Biochemist: The target is the RsbT co-antagonist protein RsbRD N-terminal domain-containing protein from Desulfobacterales.

Target sequence: MPEEKSQDIVSARKEKWMDQWLDALMSTYPNESARFFKDTTDPFANPVGSAFRNGIRNLFEVLAADAYDPEAARKALDPMVRVRAIQELTPSAALGFIPQIKAIMARDGKAVSNAAGADKIRMDKIAEHADKALLTAFDLYMGCKKHVYTLRAQQARNSVRQLLVKNELISELPDIDPAVME

Starting minibinder: MTFEEALEKFNRALNRWFDLRDNGASDEDVAEAYYDAKEAYKEWLKAGIKKYKEDKKKKKKKQ

Here is the predicted structure of the unmutated complex.
Amino acid sequence: MPEEKSQDIVSARKEKWMDQWLDALMSTYPNESARFFKDTTDPFANPVGSAFRNGIRNLFEVLAADAYDPEAARKALDPMVRVRAIQELTPSAALGFIPQIKAIMARDGKAVSNAAGADKIRMDKIAEHADKALLTAFDLYMGCKKHVYTLRAQQARNSVRQLLVKNELISELPDIDPAVME
Amino acid sequence: MTFEEALEKFNRALNRWFDLRDNGASDEDVAEAYYDAKEAYKEWLKAGIKKYKEDKKKKKKKQ
Repeated sequence: MPEEKSQDIVSARKEKWMDQWLDALMSTYPNESARFFKDTTDPFANPVGSAFRNGIRNLFEVLAADAYDPEAARKALDPMVRVRAIQELTPSAALGFIPQIKAIMARDGKAVSNAAGADKIRMDKIAEHADKALLTAFDLYMGCKKHVYTLRAQQARNSVRQLLVKNELISELPDIDPAVME
Repeated sequence: MTFEEALEKFNRALNRWFDLRDNGASDEDVAEAYYDAKEAYKEWLKAGIKKYKEDKKKKKKKQ
């Protein structure tokens, strides 16, 4: 008998949790932006809102799987993280919505009071997978920003180096063959 | 710039940024594409919010 299939708390509550999760993501925006992203349903006119709506659903399915699959997580996260990376956000502001699924589940009285045995194990796994997904998202976010940070660091070093050379504190380094740099 | 023009510019800039990054372009080229995508996003968002507000006003007048 498929008793587990007919009584699964995660399956019964997941649509509400995903709606609340999308709202948590949208709450990071000014009201006008959030309304535009949520209310403009044409995915061609609203690629950002579409990315978030589809991304939340896809990410939830990754978290709810028996084992955490990092490649599936990257696919689910990538469209959302790409957008968040260009929005002038700190990493915590850009990615902090991801672990909010844990608080969403924890405050759902119907799920908490009825979760026993396998249902509690599933909810605990989703929470564990959310922590892993945050780390995966951080790697993706840094991959989006890596070239900008590398360029800024090189420019800062070059500016300081020029000041030190101009004030006779060091000499100008010659062009160095990488084979010689050991 | 029209909403449609801003949307198309944003989509192209975003695609160009990831294409350059994924194909190993220089840090300078990828960073330039990143900033172009960031600016195109701002232009699209501004136009999108404006169009959204105008559409809501038209629906309110019809009622």

Structural biologist: Every structure here is predicted, and every binding outcome is computed from those structures rather than measured.

Biochemist: Binder Leu14 grazes target Ile86, while Lys38 touches Ile86 and forms a salt bridge with target Glu88. Does the Leu14His, Lys38Glu variant bind more tightly in the predictions?

Structural biologist: Yes, it is predicted to bind more tightly, and becomes the working design. His14 rests against target Arg82 and hydrogen-bonds to its backbone. Glu38 now faces a like charge in Glu88, so the Arg82 contact is the likelier benefit, though neither mutation appears alone.

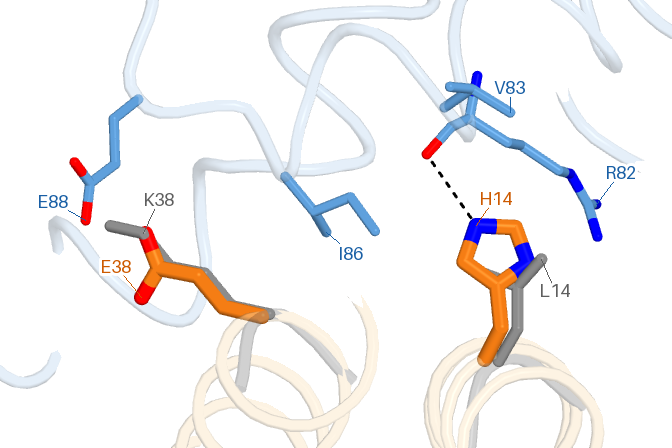
Leu14His and Lys38Glu, with old side chains gray, new ones orange, and target Arg82, Ile86 and Glu88 blue. Throughout, dashed lines are the polar contacts of just the one model drawn; only those that persist from model to model count as bonds in the text.

Biochemist: Binder Tyr41 touches target Ile86 and hydrogen-bonds to Gln87; Ile49 meets target Glu32 and Phe36. Would you expect Tyr41Gln with Ile49Gln to help engagement?

Structural biologist: No, they should hinder it severely. No reliable bound arrangement emerges, so I can only infer that two glutamines supply too little nonpolar surface.

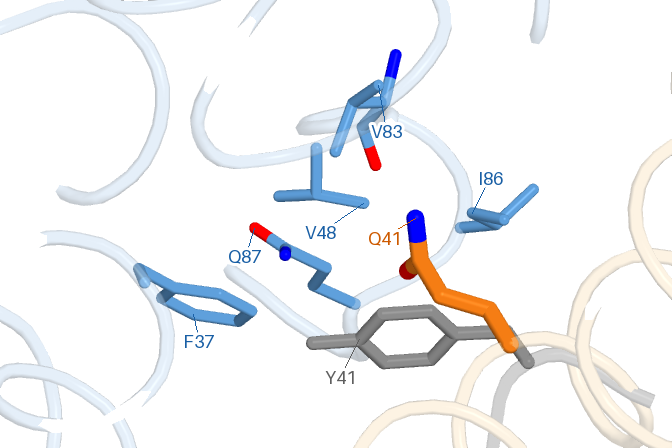
Tyr41Gln, overlaid on the working design's pose, near target Phe37, Ile86 and Gln87.

Biochemist: Take Asp27Tyr, Tyr34Phe, Trp44Tyr and Ile49Val. Besides Ile49's contacts, Asp27 touches target Thr150, Tyr34 hydrogen-bonds to target Ala85 and Lys145, and Trp44 covers target Phe36, Phe37, Pro47 and Val48. Is this a stronger binder?

Structural biologist: No, it is predicted to be equivalent, and is not kept. Tyr27 reaches more of the target, Phe34 packs without the hydrogen bonds, and Val49 keeps isoleucine's partners. Tyr44 covers less but hydrogen-bonds to target Ala45's backbone. Gains and losses may cancel.

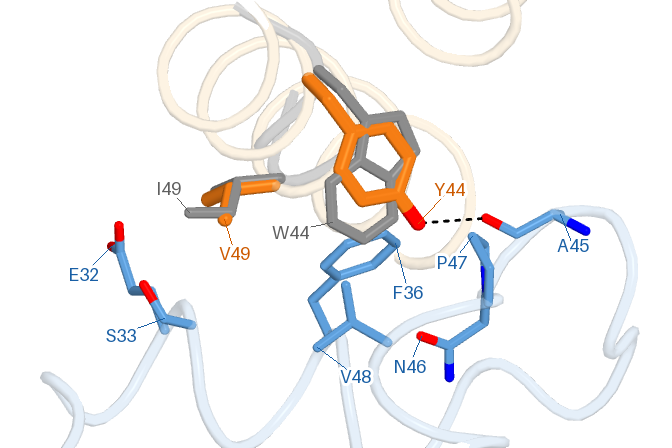
Trp44Tyr and Ile49Val beside target Glu32, Phe36, Ala45 and Pro47.

Biochemist: Binder Tyr52 lies against target Arg35 and Phe36 and hydrogen-bonds to Asp39, with Ile49 also on Phe36. After Ile49Ser and Tyr52Arg, does the binder attach better?

Structural biologist: No, it is expected to attach less well. Ser49 hardly reaches the target, and Arg52 pairs with Asp39 but sits near positive Arg35. Both give up packing on Phe36, which probably outweighs the salt bridge.

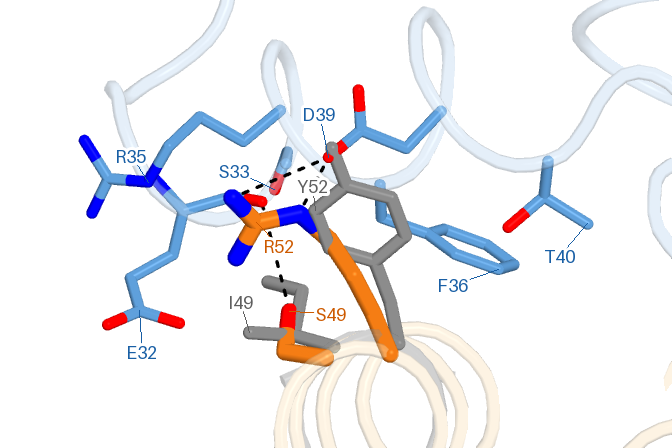
Ile49Ser and Tyr52Arg with target Arg35, Phe36 and Asp39.

Biochemist: Binder Arg21 touches target His147, close to the like-charged Arg82, and Ile49 sits on target Glu32 and Phe36. Do Arg21Leu and Ile49His tighten binding?

Structural biologist: No, predicted binding is weaker. Leu21 trades His147 for target Cys144, while His49 leaves Phe36 and hydrogen-bonds to target Ser33. A likely repulsion disappears and a bond forms, so the contacts offer no clear explanation.

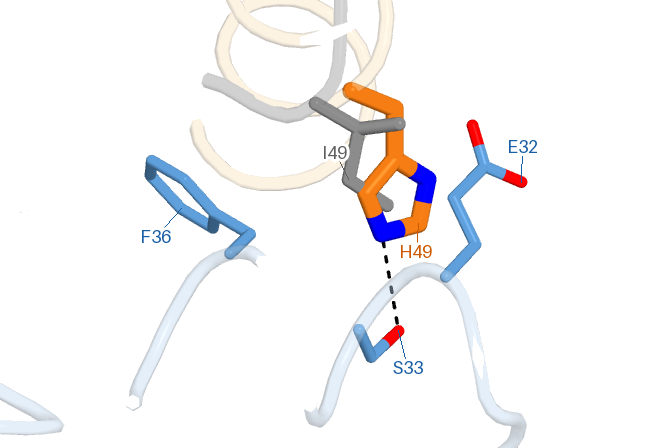
Ile49His next to target Glu32, Ser33 and Phe36.

Biochemist: Binder Phe10 and Tyr34 both pack against target Ile86, Phe18 meets target Arg82 and Cys144, and Gly48 skims target Phe36. Should Phe10Leu, Phe18Arg, Tyr34Ser and Gly48Ala help?

Structural biologist: No, they should hinder engagement greatly. Ala48 gains contact with Phe36, but Leu10 and Ser34 scarcely reach their partners, and Arg18 puts positive charge beside Arg82. Removing three aromatic rings plausibly hollows out the interface.

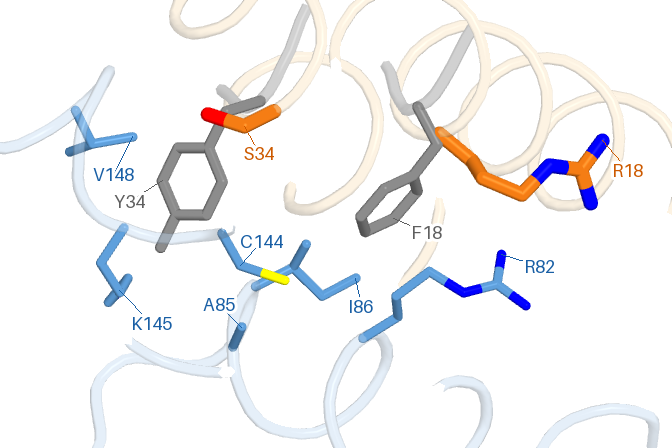
Tyr34Ser and Phe18Arg among target Arg82, Ile86, Cys144 and Val148.

Biochemist: Binder Asn11, Ala37 and Gly48 only brush target Pro47, Ile86 and Phe36, respectively, while Phe18 rests on target Arg82 and Cys144. Is the Asn11Asp, Phe18Ile, Ala37Lys, Gly48Arg variant stronger?

Structural biologist: No, it is predicted to be far weaker, with no dependable placement on the target. Long, charged side chains at 37 and 48 may not fit beside hydrophobic residues, but any of the four could contribute.

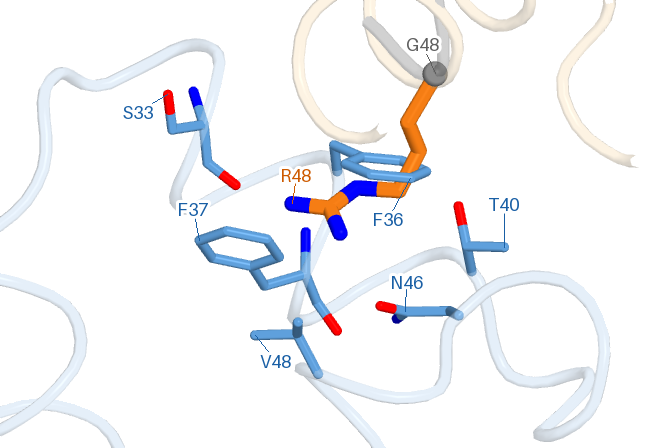
Gly48Arg, overlaid on the working design's pose, near target Phe36 and Phe37.

Biochemist: Binder Ala31 touches target Val148 and Leu151, and Asn11 skirts target Pro47. With Asn11Asp and Ala31Gly, is attachment better?

Structural biologist: No, modelled attachment is about as before, so the working design stays. Asp11 has no consistent partner and Gly31 makes only faint contact, suggesting that neither original side chain contributes much.

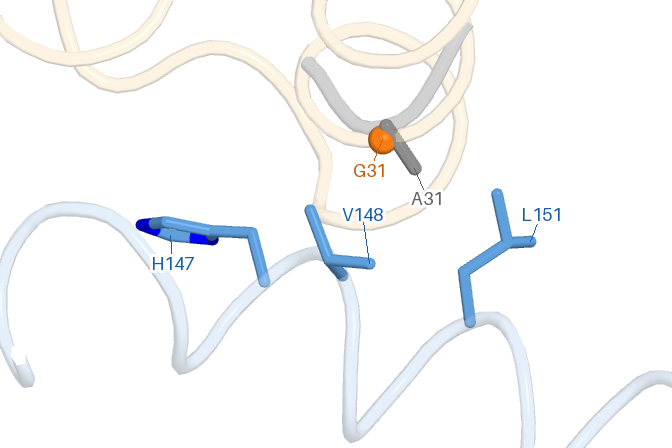
Ala31Gly opposite target His147, Val148 and Leu151.

Biochemist: Consider Phe18Thr, Arg21Tyr, Tyr34Phe and Trp44Tyr. Phe18 and Arg21 lie by target Arg82, Tyr34 bonds to target Ala85 and Lys145, and Trp44 covers the target's Phe36 patch. Is binding tighter?

Structural biologist: Yes, predicted binding is tighter, and all four enter the working design. Tyr21 lies against target Arg82, Gly143, Cys144 and His147, hydrogen-bonding to the Gly143 backbone, while Thr18 largely withdraws. Phe34 stays packed, and Tyr44 bonds to target Ala45's backbone. Those two appear earlier in a neutral variant, so my tentative explanation is the replacement of a repelled charge with a well-fitted ring at 21.

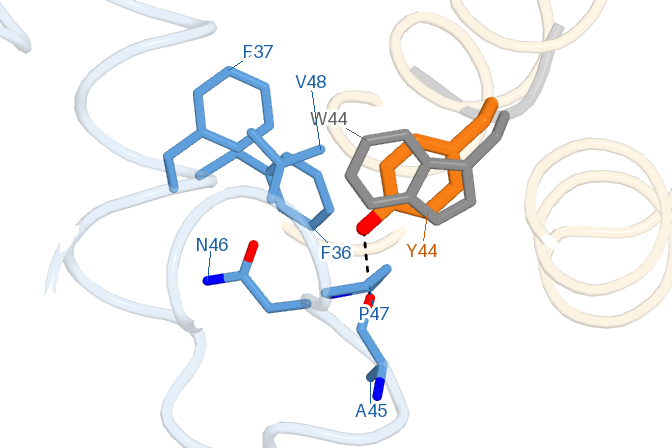
Trp44Tyr amid target Phe36, Phe37, Ala45 and Pro47.

Biochemist: Binder Leu7 touches target Ala45 and Pro47, Ala31 target Val148, and Leu45 target Ser33 and Phe37; Lys53 pairs with target Glu32. Would Leu7Pro, Ala31Gly, Leu45Ile and Lys53Arg help?

Structural biologist: No, they should hinder engagement. Pro7 and Ile45 retain those partners and Arg53 keeps the salt bridge, though Gly31 loses packing. The contacts explain little; proline, lacking a backbone amide hydrogen, may destabilize the first helix.

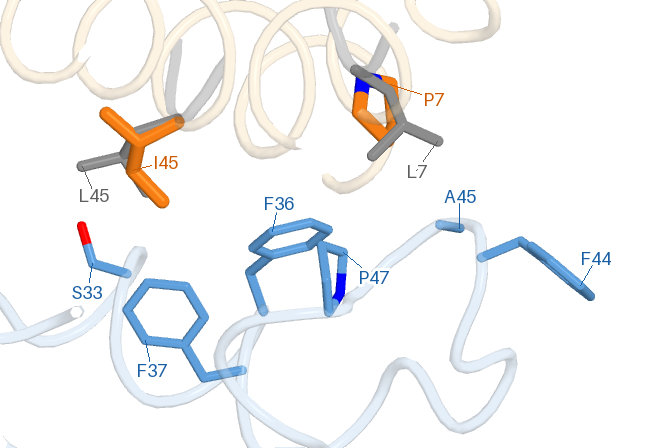
Leu45Ile and Leu7Pro with target Ser33, Phe37, Ala45 and Pro47.

Biochemist: Binder Glu38 touches target Ile86 and Glu88, and Leu45 meets target Ser33 and Phe37. Do Glu38Gln and Leu45Ile make a stronger binder?

Structural biologist: No, an equivalent one by prediction, and neither is retained. Gln38 keeps both partners without the charge, and Ile45 adds target Phe36. The like-charge pairing at 38 apparently costs little.

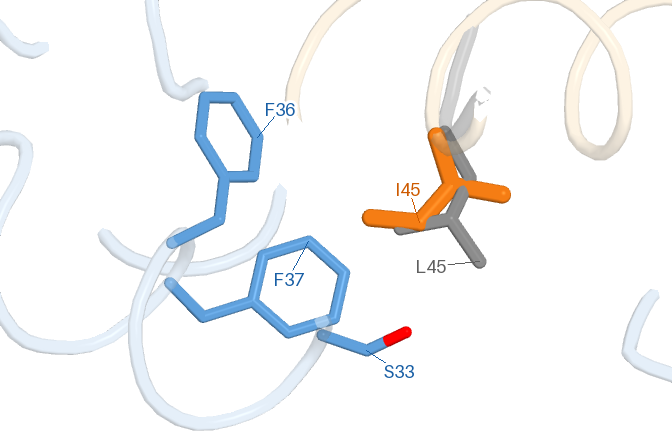
Leu45Ile beside target Ser33, Phe36 and Phe37.

Biochemist: Binder Phe3 and Tyr44 each contact target Phe36 and Ala45. After Phe3Trp and Tyr44Lys, does the binder attach better?

Structural biologist: No, it is expected to attach much less well. Trp3 keeps only Phe36, and Lys44 merely grazes target Val48, losing both ring packing and the backbone hydrogen bond. A flexible, charged chain probably suits this hydrophobic patch poorly.

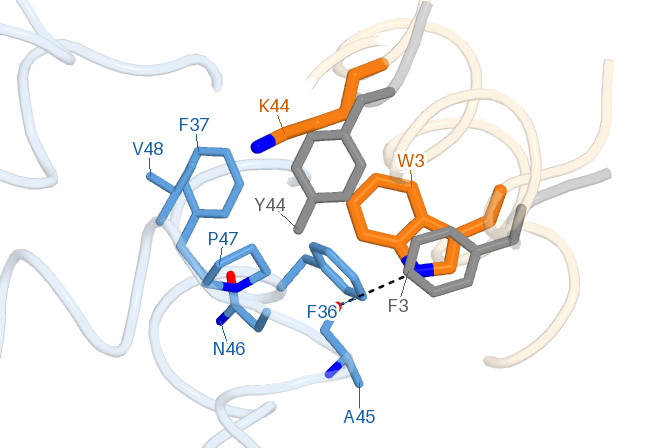
Tyr44Lys and Phe3Trp near target Phe36, Ala45 and Val48.

Biochemist: Binder Lys42 forms a salt bridge with target Glu88, and Phe3 leans on target Phe36 and Ala45. Does the Phe3Val, Lys42Arg variant bind more tightly?

Structural biologist: No, computed binding is weaker. Arg42 preserves the salt bridge, whereas Val3 makes no lasting contact, so the missing ring is the likelier cause.

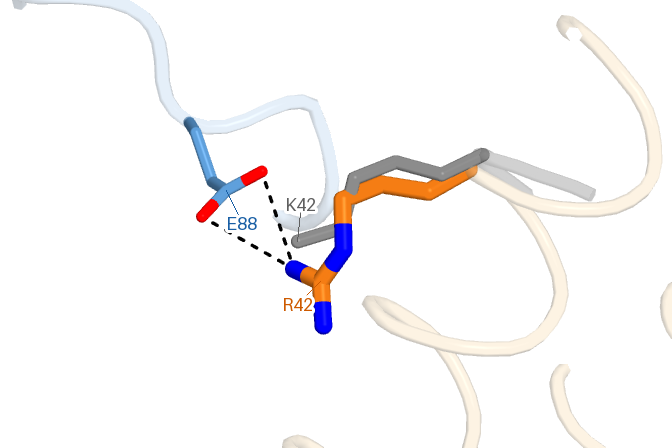
Lys42Arg facing target Glu88.

Biochemist: Binder Tyr35 touches target Val148 and Arg152, Tyr41 target Phe37, Ile86 and Gln87, Tyr44 target Phe36, and Leu45 target Phe37. Would you expect Tyr35Asp, Tyr41Met, Tyr44Val and Leu45Gln to help?

Structural biologist: No, engagement should suffer badly. Asp35 forms a salt bridge with Arg152, but Met41 retains only Gln87, Val44 is nearly out of reach, and Gln45 shifts to target Tyr29. One charge pair seemingly cannot replace so much hydrophobic packing.

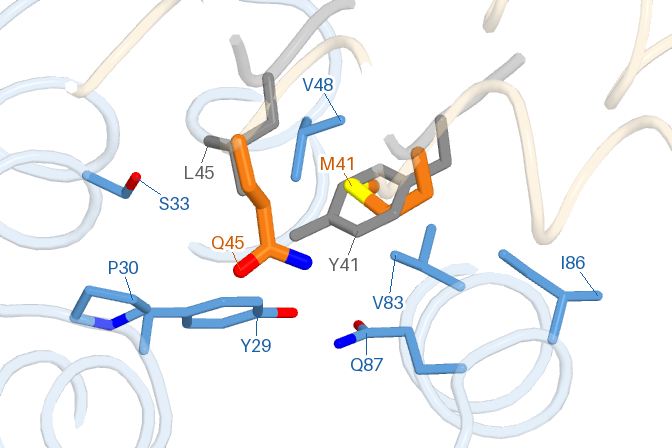
Tyr41Met and Leu45Gln among target Tyr29, Ser33, Ile86 and Gln87.

Biochemist: Binder His14 bonds to target Arg82, Glu38 meets target Ile86 and Glu88, and Leu45 and Ile49 both touch target Ser33. Is the His14Phe, Glu38Gln, Leu45Asp, Ile49Val variant stronger?

Structural biologist: No, it is predicted to be comparable, and is set aside. Phe14 packs against target Arg82, Val83 and Ile86, Asp45 hydrogen-bonds to Ser33, and Gln38 and Val49 keep the same partners. Extra packing at 14 may substitute for histidine's hydrogen bond.

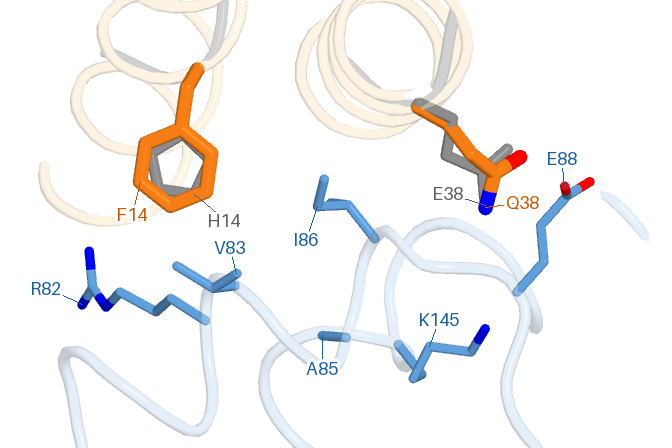
His14Phe and Glu38Gln with target Arg82, Val83, Ile86 and Glu88.

Biochemist: Binder Phe10 covers target Pro47 and Val48, with Asn11 alongside; Asp27 touches target His147 and Thr150, and Tyr41 target Phe37, Ile86 and Gln87. Do Phe10Trp, Asn11Leu, Asp27Ser and Tyr41Asn improve attachment?

Structural biologist: No, modelled attachment is poorer. Trp10 loses Pro47, which Leu11 picks up, and Ser27 hydrogen-bonds to His147. Asn41 still bonds to Gln87 but loses Phe37, suggesting that tyrosine's ring matters, although its effect is not isolated.

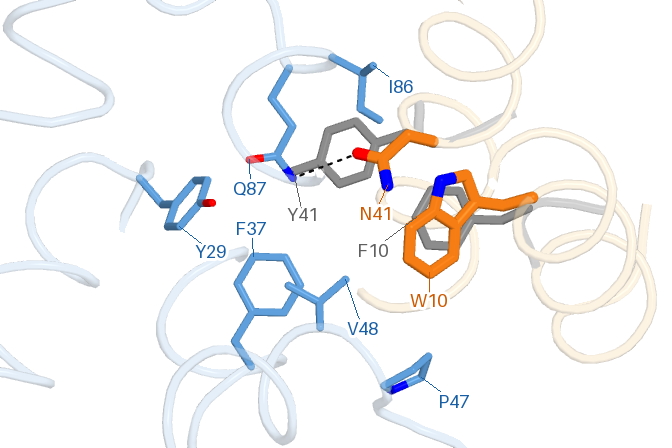
Tyr41Asn and Phe10Trp near target Phe37, Pro47, Val48 and Gln87.

Biochemist: Which design is best overall?

Structural biologist: The one carrying Leu14His, Phe18Thr, Arg21Tyr, Tyr34Phe, Lys38Glu and Trp44Tyr. It is predicted to bind far better than the start, with a confidently modelled interface.

Its sequence: MTFEEALEKFNRAHNRWTDLYDNGASDEDVAEAFYDAEEAYKEYLKAGIKKYKEDKKKKKKKQ

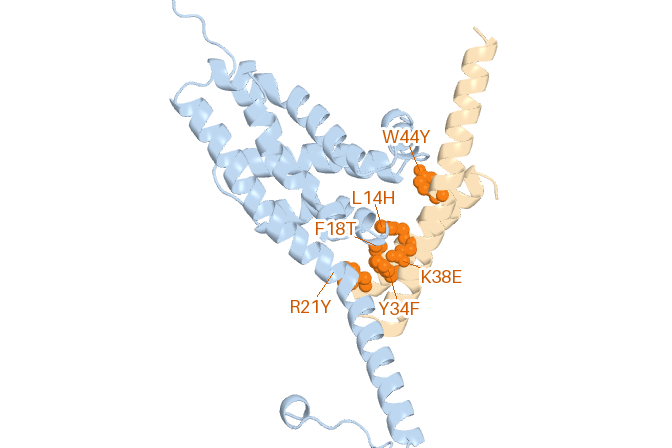
The final complex, with the target pale blue, the binder pale orange and the mutated side chains as orange spheres.

Biochemist: What does this target want from a binder?

Structural biologist: The predictions favor rings along both helices, though the mutations come in groups and individual roles are inferred. Binder Phe3, Phe10 and Tyr44 cover the target's Phe36, Ala45, Pro47 and Val48 patch, while binder Trp17, Phe34 and Tyr41 surround target Ile86. Near target Arg82, they favor histidine or phenylalanine at binder position 14 and tyrosine at 21. Position 34 appears to accept tyrosine or phenylalanine, and 44 tryptophan or tyrosine.

Toward the binder's end, they favor isoleucine or valine at 49 and tyrosine at 52, while Lys42 and Lys53 complement target Glu88 and Glu32. Positions 11, 38 and 45 look more tolerant. The predictions argue against shrinking the rings at 3, 10, 34, 41 and 44, putting proline in the first helix, or pushing long, charged side chains at 37, 44 or 48 into the target's hydrophobic surface.